Client: The target is a DUF6894 family protein from Sphingomonas: MPRYRLHLRNEHIDSPDQEGVDLPDLHAARAMAVAGIRDVLAHEVQKGAIDLRGHVDITDDSGGVLETIQFRNAALVIGDSRPQSD

The starting nanobody is: QVQLQESGGGSVQAGGSLTLSCAASGYINSQNVFGWFRQAPGKENEGVAAIKRYFSITTYADSVKGRFTISRDNAKDTVYLRMNSLKPEDTAIYYCASNERGSSSREAMDYWGQGTQVTVSS

Backbone model:
Amino acid sequence: MPRYRLHLRNEHIDSPDQEGVDLPDLHAARAMAVAGIRDVLAHEVQKGAIDLRGHVDITDDSGGVLETIQFRNAALVIGDSRPQSD
Amino acid sequence: QVQLQESGGGSVQAGGSLTLSCAASGYINSQNVFGWFRQAPGKENEGVAAIKRYFSITTYADSVKGRFTISRDNAKDTVYLRMNSLKPEDTAIYYCASNERGSSSREAMDYWGQGTQVTVSS
Repeated sequence: MPRYRLHLRNEHIDSPDQEGVDLPDLHAARAMAVAGIRDVLAHEVQKGAIDLRGHVDITDDSGGVLETIQFRNAALVIGDSRPQSD
Repeated sequence: QVQLQESGGGSVQAGGSLTLSCAASGYINSQNVFGWFRQAPGKENEGVAAIKRYFSITTYADSVKGRFTISRDNAKDTVYLRMNSLKPEDTAIYYCASNERGSSSREAMDYWGQGTQVTVSS
């Protein structure tokens, strides 16, 4: 099984992954990354904030970045405010 | 400045169960991995189980797979080790540890608890 590393970062969290995890493919790594982001968002909303800045870098074991997943792309935001007309 | 406090140790007959708790306090948001380690008399400290904070990724020593389960309750800032089917070989002082580096290795751990004794009689 290939080994992936999942590095999570936003304004308040810096969570490097020095060990990694064995997953069958990049699709599984992507699913895990999305789940991790959603867990962060759920925890932060308990404290009254939704901060969609941030990302997870999925790397191979040697540090090459395979994919970057943005927080804003891990959950669908419905019912946001529209900007005022300029 | 993280403090870790283990509880739940005790004596039990072989085949029994215990659940250990590790209560974390202080600047715990920087802690990316929590682990359980054990040291039996005359043996080296060995890793038992670890859990990553943000991805709930777990690892286990081969000797405990299928019998022990690590878990977290983020609302209580507590990590658990549920130990089933205990054997005399599981007798040890069990330690909770944590680090910021995202590694389950003993050498990566920044903070350690004081330990709790688990004794399994045959």

Consultant: Every structure and binding effect discussed here is a computational prediction, not a measurement.

Client: The first trial is I28T, numbering sequentially along each chain. The binder's Ile28, in CDR1, has no lasting target contact. Is predicted binding gained or reduced?

Consultant: Gained, so the edit is kept. Thr28 makes no lasting contact either. Elsewhere, the binder's Tyr54 now rests against target Leu8, and the backbones of its Arg101 and Gly102 hydrogen-bond to those of target Gln18 and Glu19. Any benefit seems indirect.

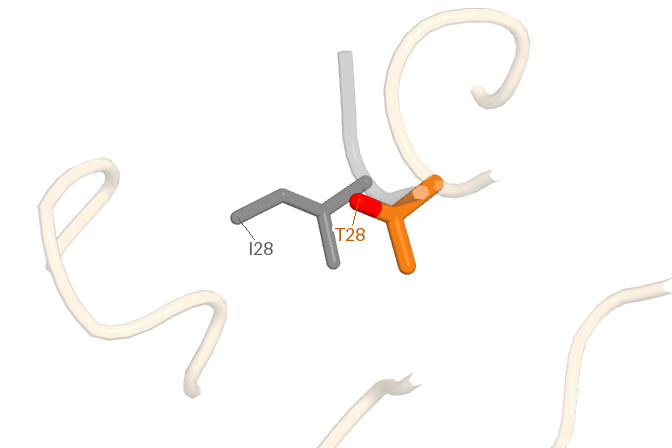
I28T, with no target residue near enough to draw; close-ups show old side chains in gray, new ones in orange and target residues in blue. These views use one predicted model apiece and draw its polar contacts as dashes; the description keeps to bonds found in a majority of the models.

Client: The binder's Gly102, in CDR3, has that backbone bond to target Glu19. Should G102R be considered a gain-of-binding variant?

Consultant: No, it is predicted to lose heavily, and no reliable bound arrangement emerges. Such close backbone pairing may leave little room for a side chain, or require a conformation that suits glycine.

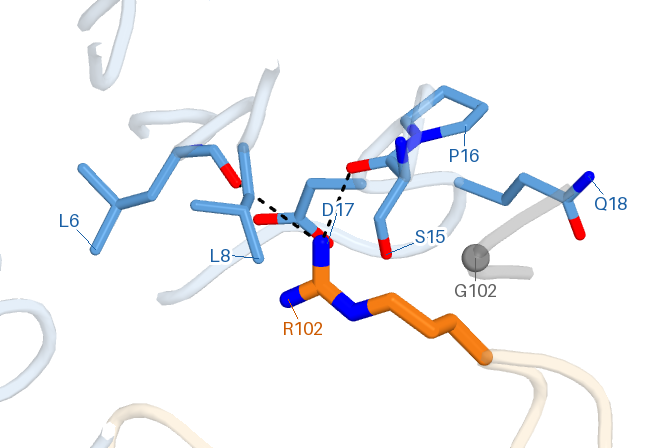
G102R, with target Leu6, Leu8 and Ser15 through Gln18.

Client: Suppose S30R were present, replacing a CDR1 serine with no stable target contact. Would the nanobody become a poorer binder?

Consultant: No, a better one in the prediction, and it becomes the running best. Arg30 forms a salt bridge with target Asp14, although the binder's Asn32 loses its hydrogen bond to target Ser15. A long, positive side chain plausibly suits this acidic target loop.

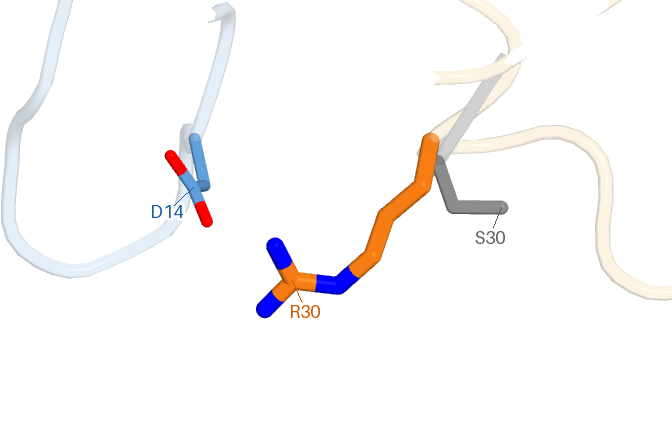
S30R, with target Asp14.

Client: The binder's Lys52, in CDR2, forms a salt bridge with target Asp17. Is binding gained or reduced with K52G?

Consultant: Sharply reduced, by prediction, with no dependable placement on the target. Glycine removes the charge pairing and may also loosen CDR2.

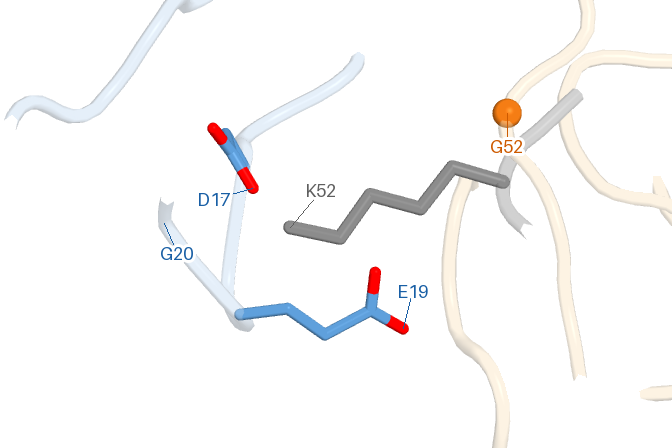
K52G, with target Asp17, Glu19 and Gly20.

Client: The binder's Tyr54 lies against target Ile13, Ser15 and Val40, while its Ser103 grazes target Gln18 and Glu19. Should Y54F+S103A count as a gain-of-binding variant?

Consultant: No, it loses predicted binding. Phe54 keeps those partners and adds target Leu8, while Ala103 only brushes Glu19. Each edit removes a hydroxyl, but the contacts don't explain the loss, and this trial cannot assign it to either.

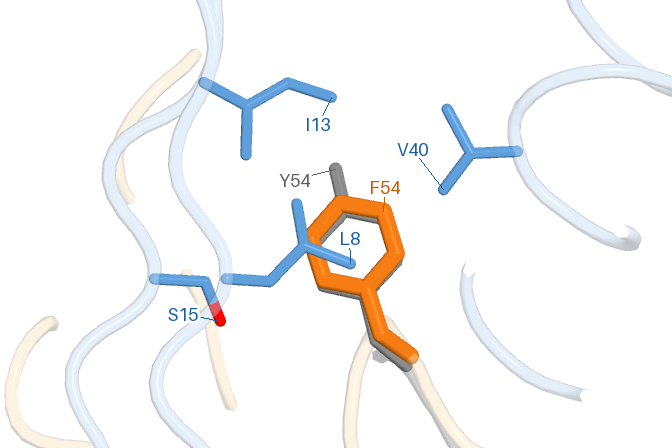
Y54F, with target Leu8, Ile13, Ser15 and Val40.

Client: In the running best, Gly102 bonds to the backbone of target Gln18 and Glu19, both of which the binder's Ser103 skims. Would G102R+S103T make it a poorer binder?

Consultant: Yes, a much poorer one is expected, and the complex cannot be modelled with confidence. G102R does that alone, so we learn little about threonine at 103.

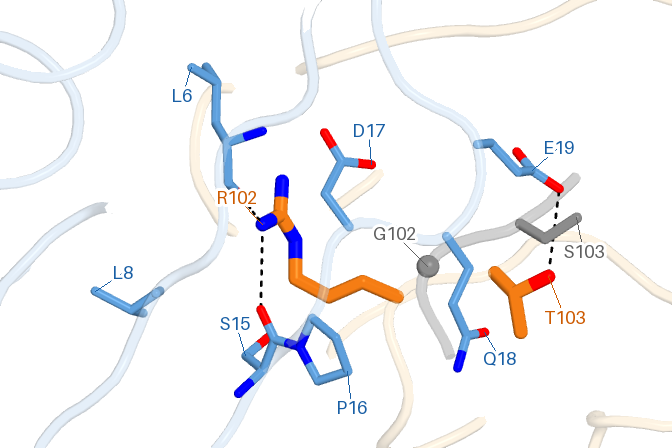
G102R+S103T, with target Leu6, Leu8 and Ser15 through Glu19.

Client: The binder's Ser56, in CDR2, has no regular target partner, and Glu100, in CDR3, just reaches target Pro16. Is binding gained or reduced with S56P+E100R?

Consultant: The prediction is a gain, and both edits go forward. Pro56 settles against Met32 and Ala35 on the target's helix, and Arg100 lightly touches target Asp14 and Pro16. The binder's framework Arg72 also gains a salt bridge to target Asp39. Proline may add nonpolar contact and stiffen CDR2, while the charge reversal may suit the acidic loop, but neither edit can be credited alone.

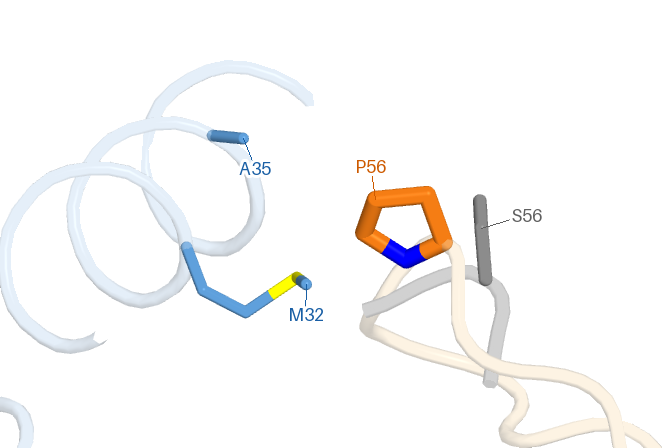
S56P, with target Met32 and Ala35.

Client: The binder's Arg101 leans on target Gln18 and pairs with its backbone. Should R101D be considered a gain-of-binding variant?

Consultant: No, the computed loss is large. Asp101 makes only glancing contact with target Pro16 and Gln18, and the neighboring Gly102 loses its backbone bond to target Glu19. A short, negative side chain probably packs less well and is repelled by the loop's acidic residues.

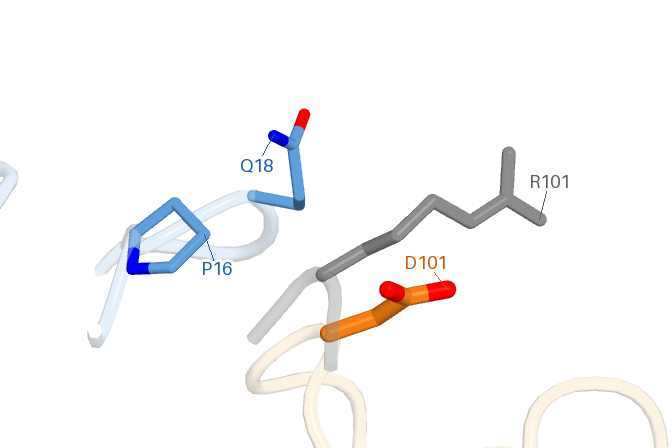
R101D, with target Pro16 and Gln18.

Client: Suppose G102R were added to this running best, where Gly102 pairs with the backbone of target Glu19. Would it become a poorer binder?

Consultant: Yes, far poorer by prediction, again without a trustworthy fit. Even beside an acidic loop, a positive charge apparently cannot make up for losing glycine.

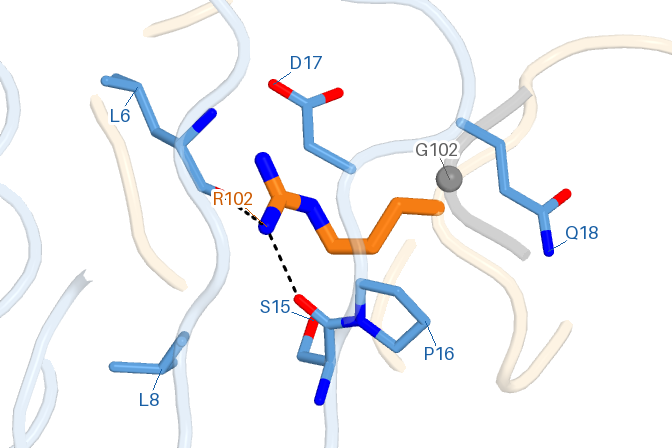
G102R, with target Leu6, Leu8 and Ser15 through Gln18.

Client: The binder's Phe55, in CDR2, nestles among target Leu6, Leu8, Met32, Gly36 and Val56, and its Gly102 bonds to the backbone of target Glu19. Is binding gained or reduced with F55K+G102T?

Consultant: Predicted binding is greatly reduced, and no convincing complex forms. Lysine would bring a charge into a nonpolar pocket between the target's strands and helix, and threonine could crowd the backbone pairing. Either or both might be responsible.

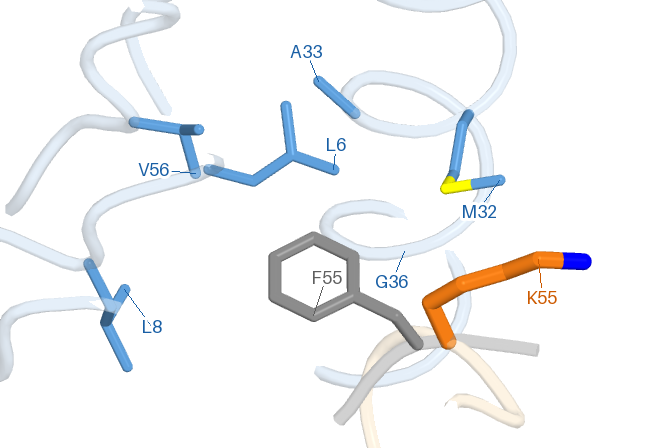
F55K, with target Leu6, Leu8, Met32, Ala33, Gly36 and Val56.

Client: The binder's Asn29, in CDR1, hydrogen-bonds to the backbone of target His12. Should N29L be considered a gain-of-binding variant?

Consultant: No, it is expected to bind much more weakly. Leu29 holds no consistent contact, and the binder shifts. Its Arg30 picks up target Asp39 and His43, and its Lys52 gains a salt bridge to target Glu19. However, its Asn32 lets go of target Asp14 and Ser15, and its Arg72 releases Asp39. Asparagine's polar group may help position CDR1, a role the new salt bridges do not seem to replace.

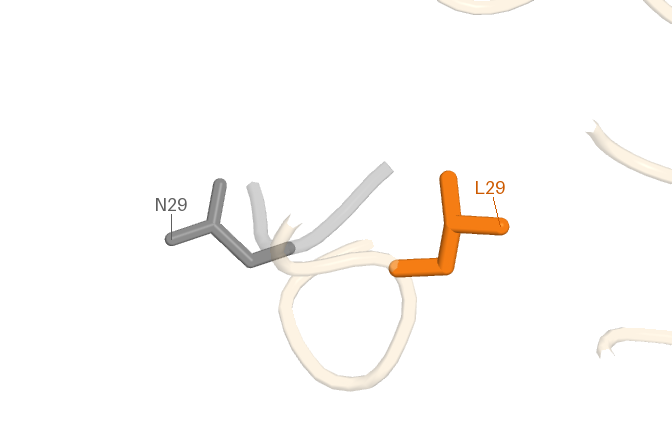
N29L, with the earlier binder superimposed on the variant's pose and no target residue near enough to draw.

Client: The binder's Ser104, in CDR3, hydrogen-bonds to target Glu19 through both backbone and side chain. With S104V, would this become a poorer binder?

Consultant: Yes, a poorer one in the model. Val104 retains the backbone bond and lies against Glu19, but it has no hydroxyl. Nonpolar contact is probably a weak substitute for a hydrogen bond to this charged partner.

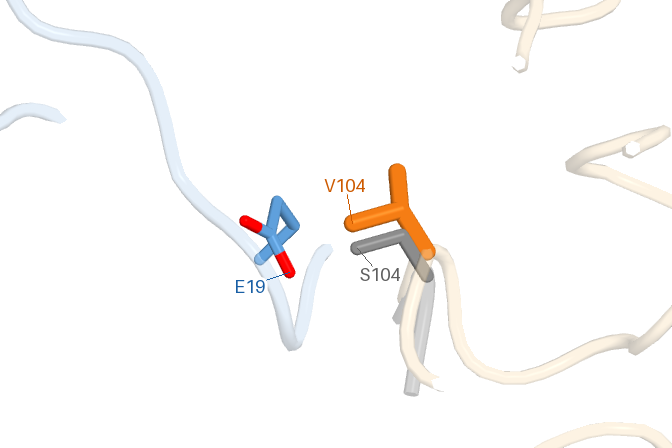
S104V, with target Glu19.

Client: The binder's Tyr54 sits against target Ile13, Ser15 and Val40. Is binding gained or reduced with Y54F alone?

Consultant: Gained, as computed, giving a new running best. Phe54 keeps Ile13 and Val40, leaves Ser15 and reaches Asp39 and His43 on the target's helix. The binder's Phe55 gains a backbone hydrogen bond to Asp39 while losing touch with target Val56. Without its hydroxyl, the ring may sit closer to the helix. The earlier loss with Y54F+S103A could reflect S103A, or the absence of Pro56 and Arg100 in that design.

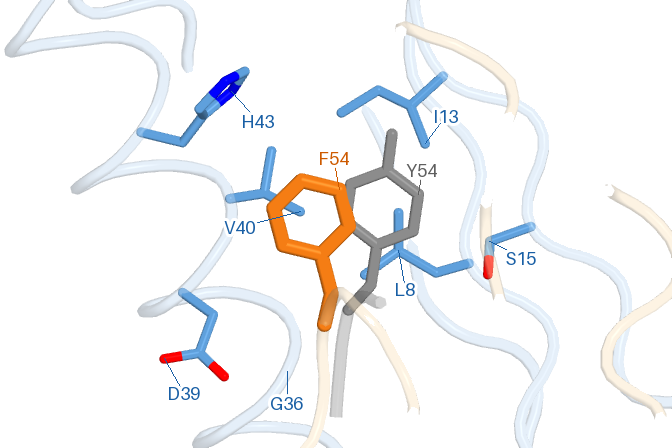
Y54F, with target Leu8, Ile13, Ser15, Gly36, Asp39, Val40 and His43.

Client: The binder's Asn32, in CDR1, hydrogen-bonds to the backbone of target Asp14 and rests on target Ser15. Its Gly102 pairs with the backbone of target Glu19. Should N32S+G102R be considered a gain-of-binding variant?

Consultant: No, predicted binding falls steeply, and the binder's placement is uncertain. Given the earlier results for G102R, this says little about N32S itself.

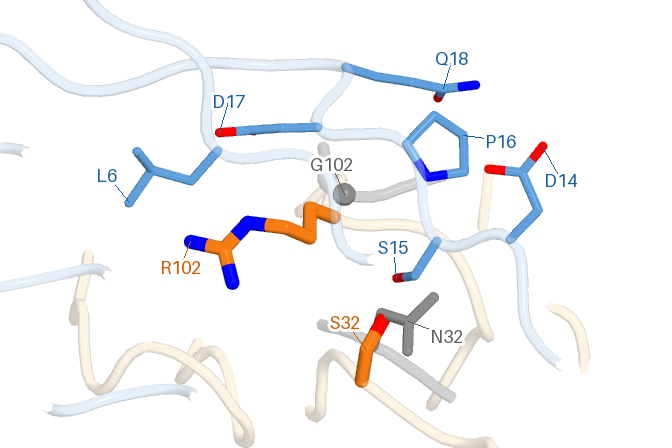
N32S+G102R, with target Leu6 and Asp14 through Gln18.

Client: Suppose only G102R were present in this running best, replacing the glycine bonded to target Glu19. Would it be a poorer binder?

Consultant: Yes, the prediction is far poorer, with no credible binding position. Arginine here is enough to cause the loss, consistent with a need for glycine's small size or flexibility.

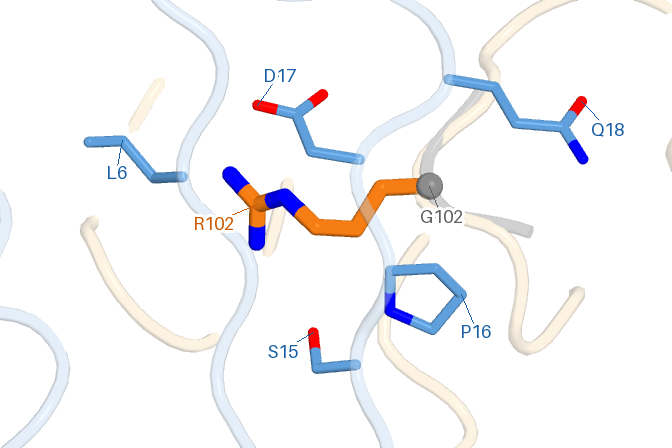
G102R, with the variant superimposed on the earlier design's pose beside target Leu6 and Ser15 through Gln18.

Client: Now take N32S alone, at the binder asparagine that contacts target Asp14 and Ser15. Is binding gained or reduced?

Consultant: Strongly reduced, in the model. Ser32 still touches Ser15 but misses the bond to the Asp14 backbone, probably because it is too short. The binder's Phe55 also loses its bond to target Asp39. Its Arg30 now lies against Asp14 and its Asn74 gains a backbone hydrogen bond to target His43, apparently without compensating.

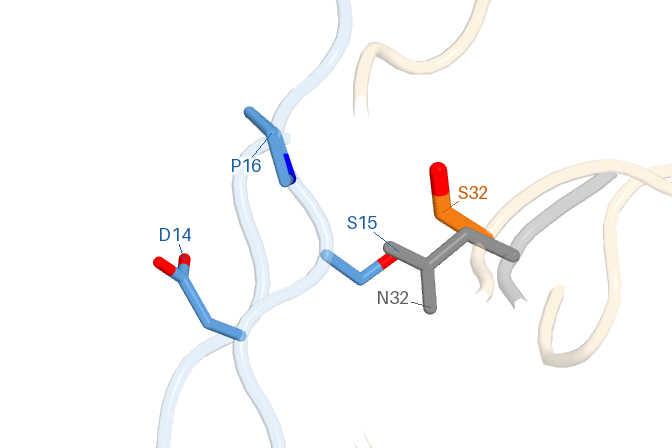
N32S, with target Asp14, Ser15 and Pro16.

Client: The binder's Phe55 contacts target Leu6, Leu8, Met32 and Gly36, and its backbone bonds to target Asp39. Should F55L be considered a gain-of-binding variant?

Consultant: No, a large loss is predicted. Of those partners, Leu55 keeps only Leu6. Being nonpolar seems insufficient: the pocket probably needs the breadth of an aromatic ring to span strands and helix.

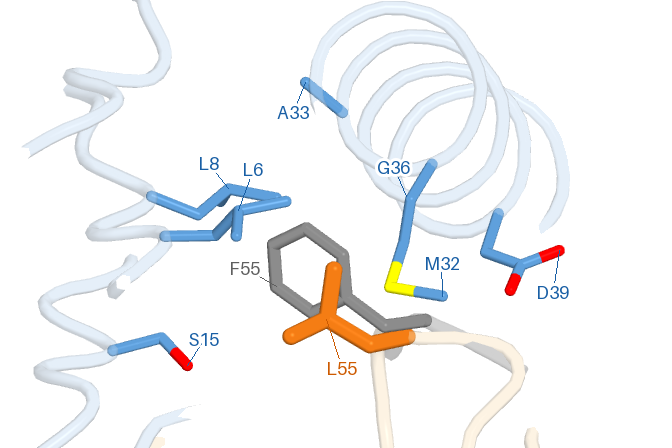
F55L, with target Leu6, Leu8, Ser15, Met32, Ala33, Gly36 and Asp39.

Client: The binder's Asn29 now only grazes target His12, while its Asn32 holds target Asp14 and Ser15. Suppose N29L+N32S were present. Would it become a poorer binder?

Consultant: Yes, a far poorer one is expected. Leu29 meets target Ile13 and Ser32 stays against Ser15, but the binder's bonds from position 32 to Asp14 and from Phe55 to Asp39 disappear. Both also vanish with N32S alone, and the new nonpolar contact does not appear to make up for them.

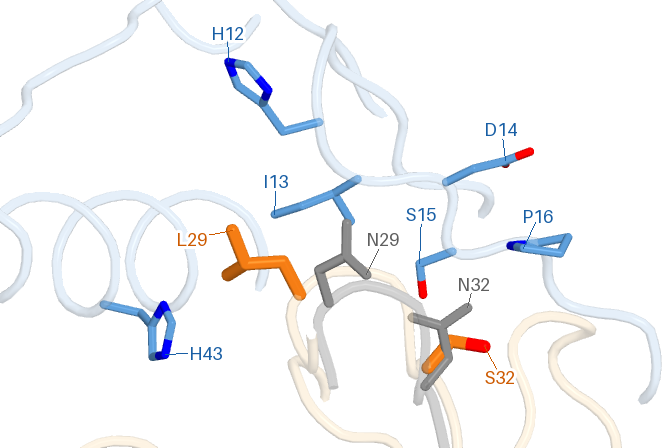
N29L+N32S, with target His12 through Pro16 and His43.

Client: Which design is best overall?

Consultant: The one with I28T+S30R+Y54F+S56P+E100R. It has a confidently modelled interface and is predicted to bind far better than the starting nanobody.

Its sequence is: QVQLQESGGGSVQAGGSLTLSCAASGYTNRQNVFGWFRQAPGKENEGVAAIKRFFPITTYADSVKGRFTISRDNAKDTVYLRMNSLKPEDTAIYYCASNRRGSSSREAMDYWGQGTQVTVSS

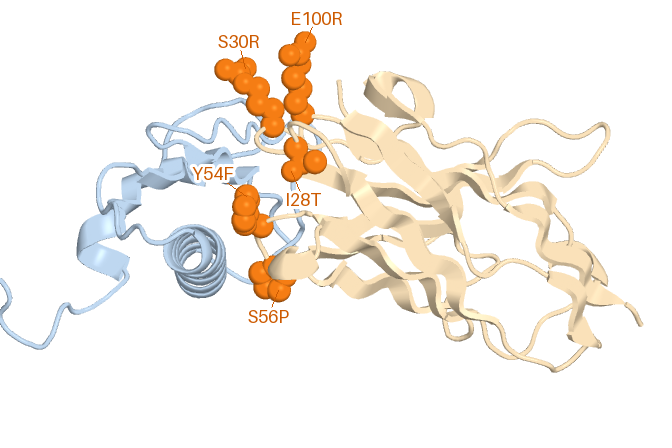
The final complex, with the target in pale blue, the binder in pale orange and side chains that differ from the start as orange spheres.

Client: What does this target want from a binder?

Consultant: The predictions favor nonpolar packing at its helix and strands, and polar partners along its acidic loop. CDR2 supplies the packing: Phe55 fills the pocket at target Leu6, Leu8, Met32 and Gly36, and Phe54 lies against target Ile13, Val40 and His43. The binder's Pro56 and Ile57 cover target Met32, while its Arg72 pairs with target Asp39.

Along the loop, they favor the binder's Asn32 for reaching the Asp14 backbone, Lys52 for its charge opposite Asp17, Arg101 and Gly102 for backbone pairing with Gln18 and Glu19, and Ser104 for its hydroxyl. Arg30 and Arg100 fit the loop's charge, though neither is a main contact in the final model, and Arg100 is never tried alone.

The predictions argue against arginine in place of the binder's Gly102, an acid at 101, leucine at 29 or 55, and losing the hydrogen-bonding or charged groups of Asn32, Lys52 and Ser104.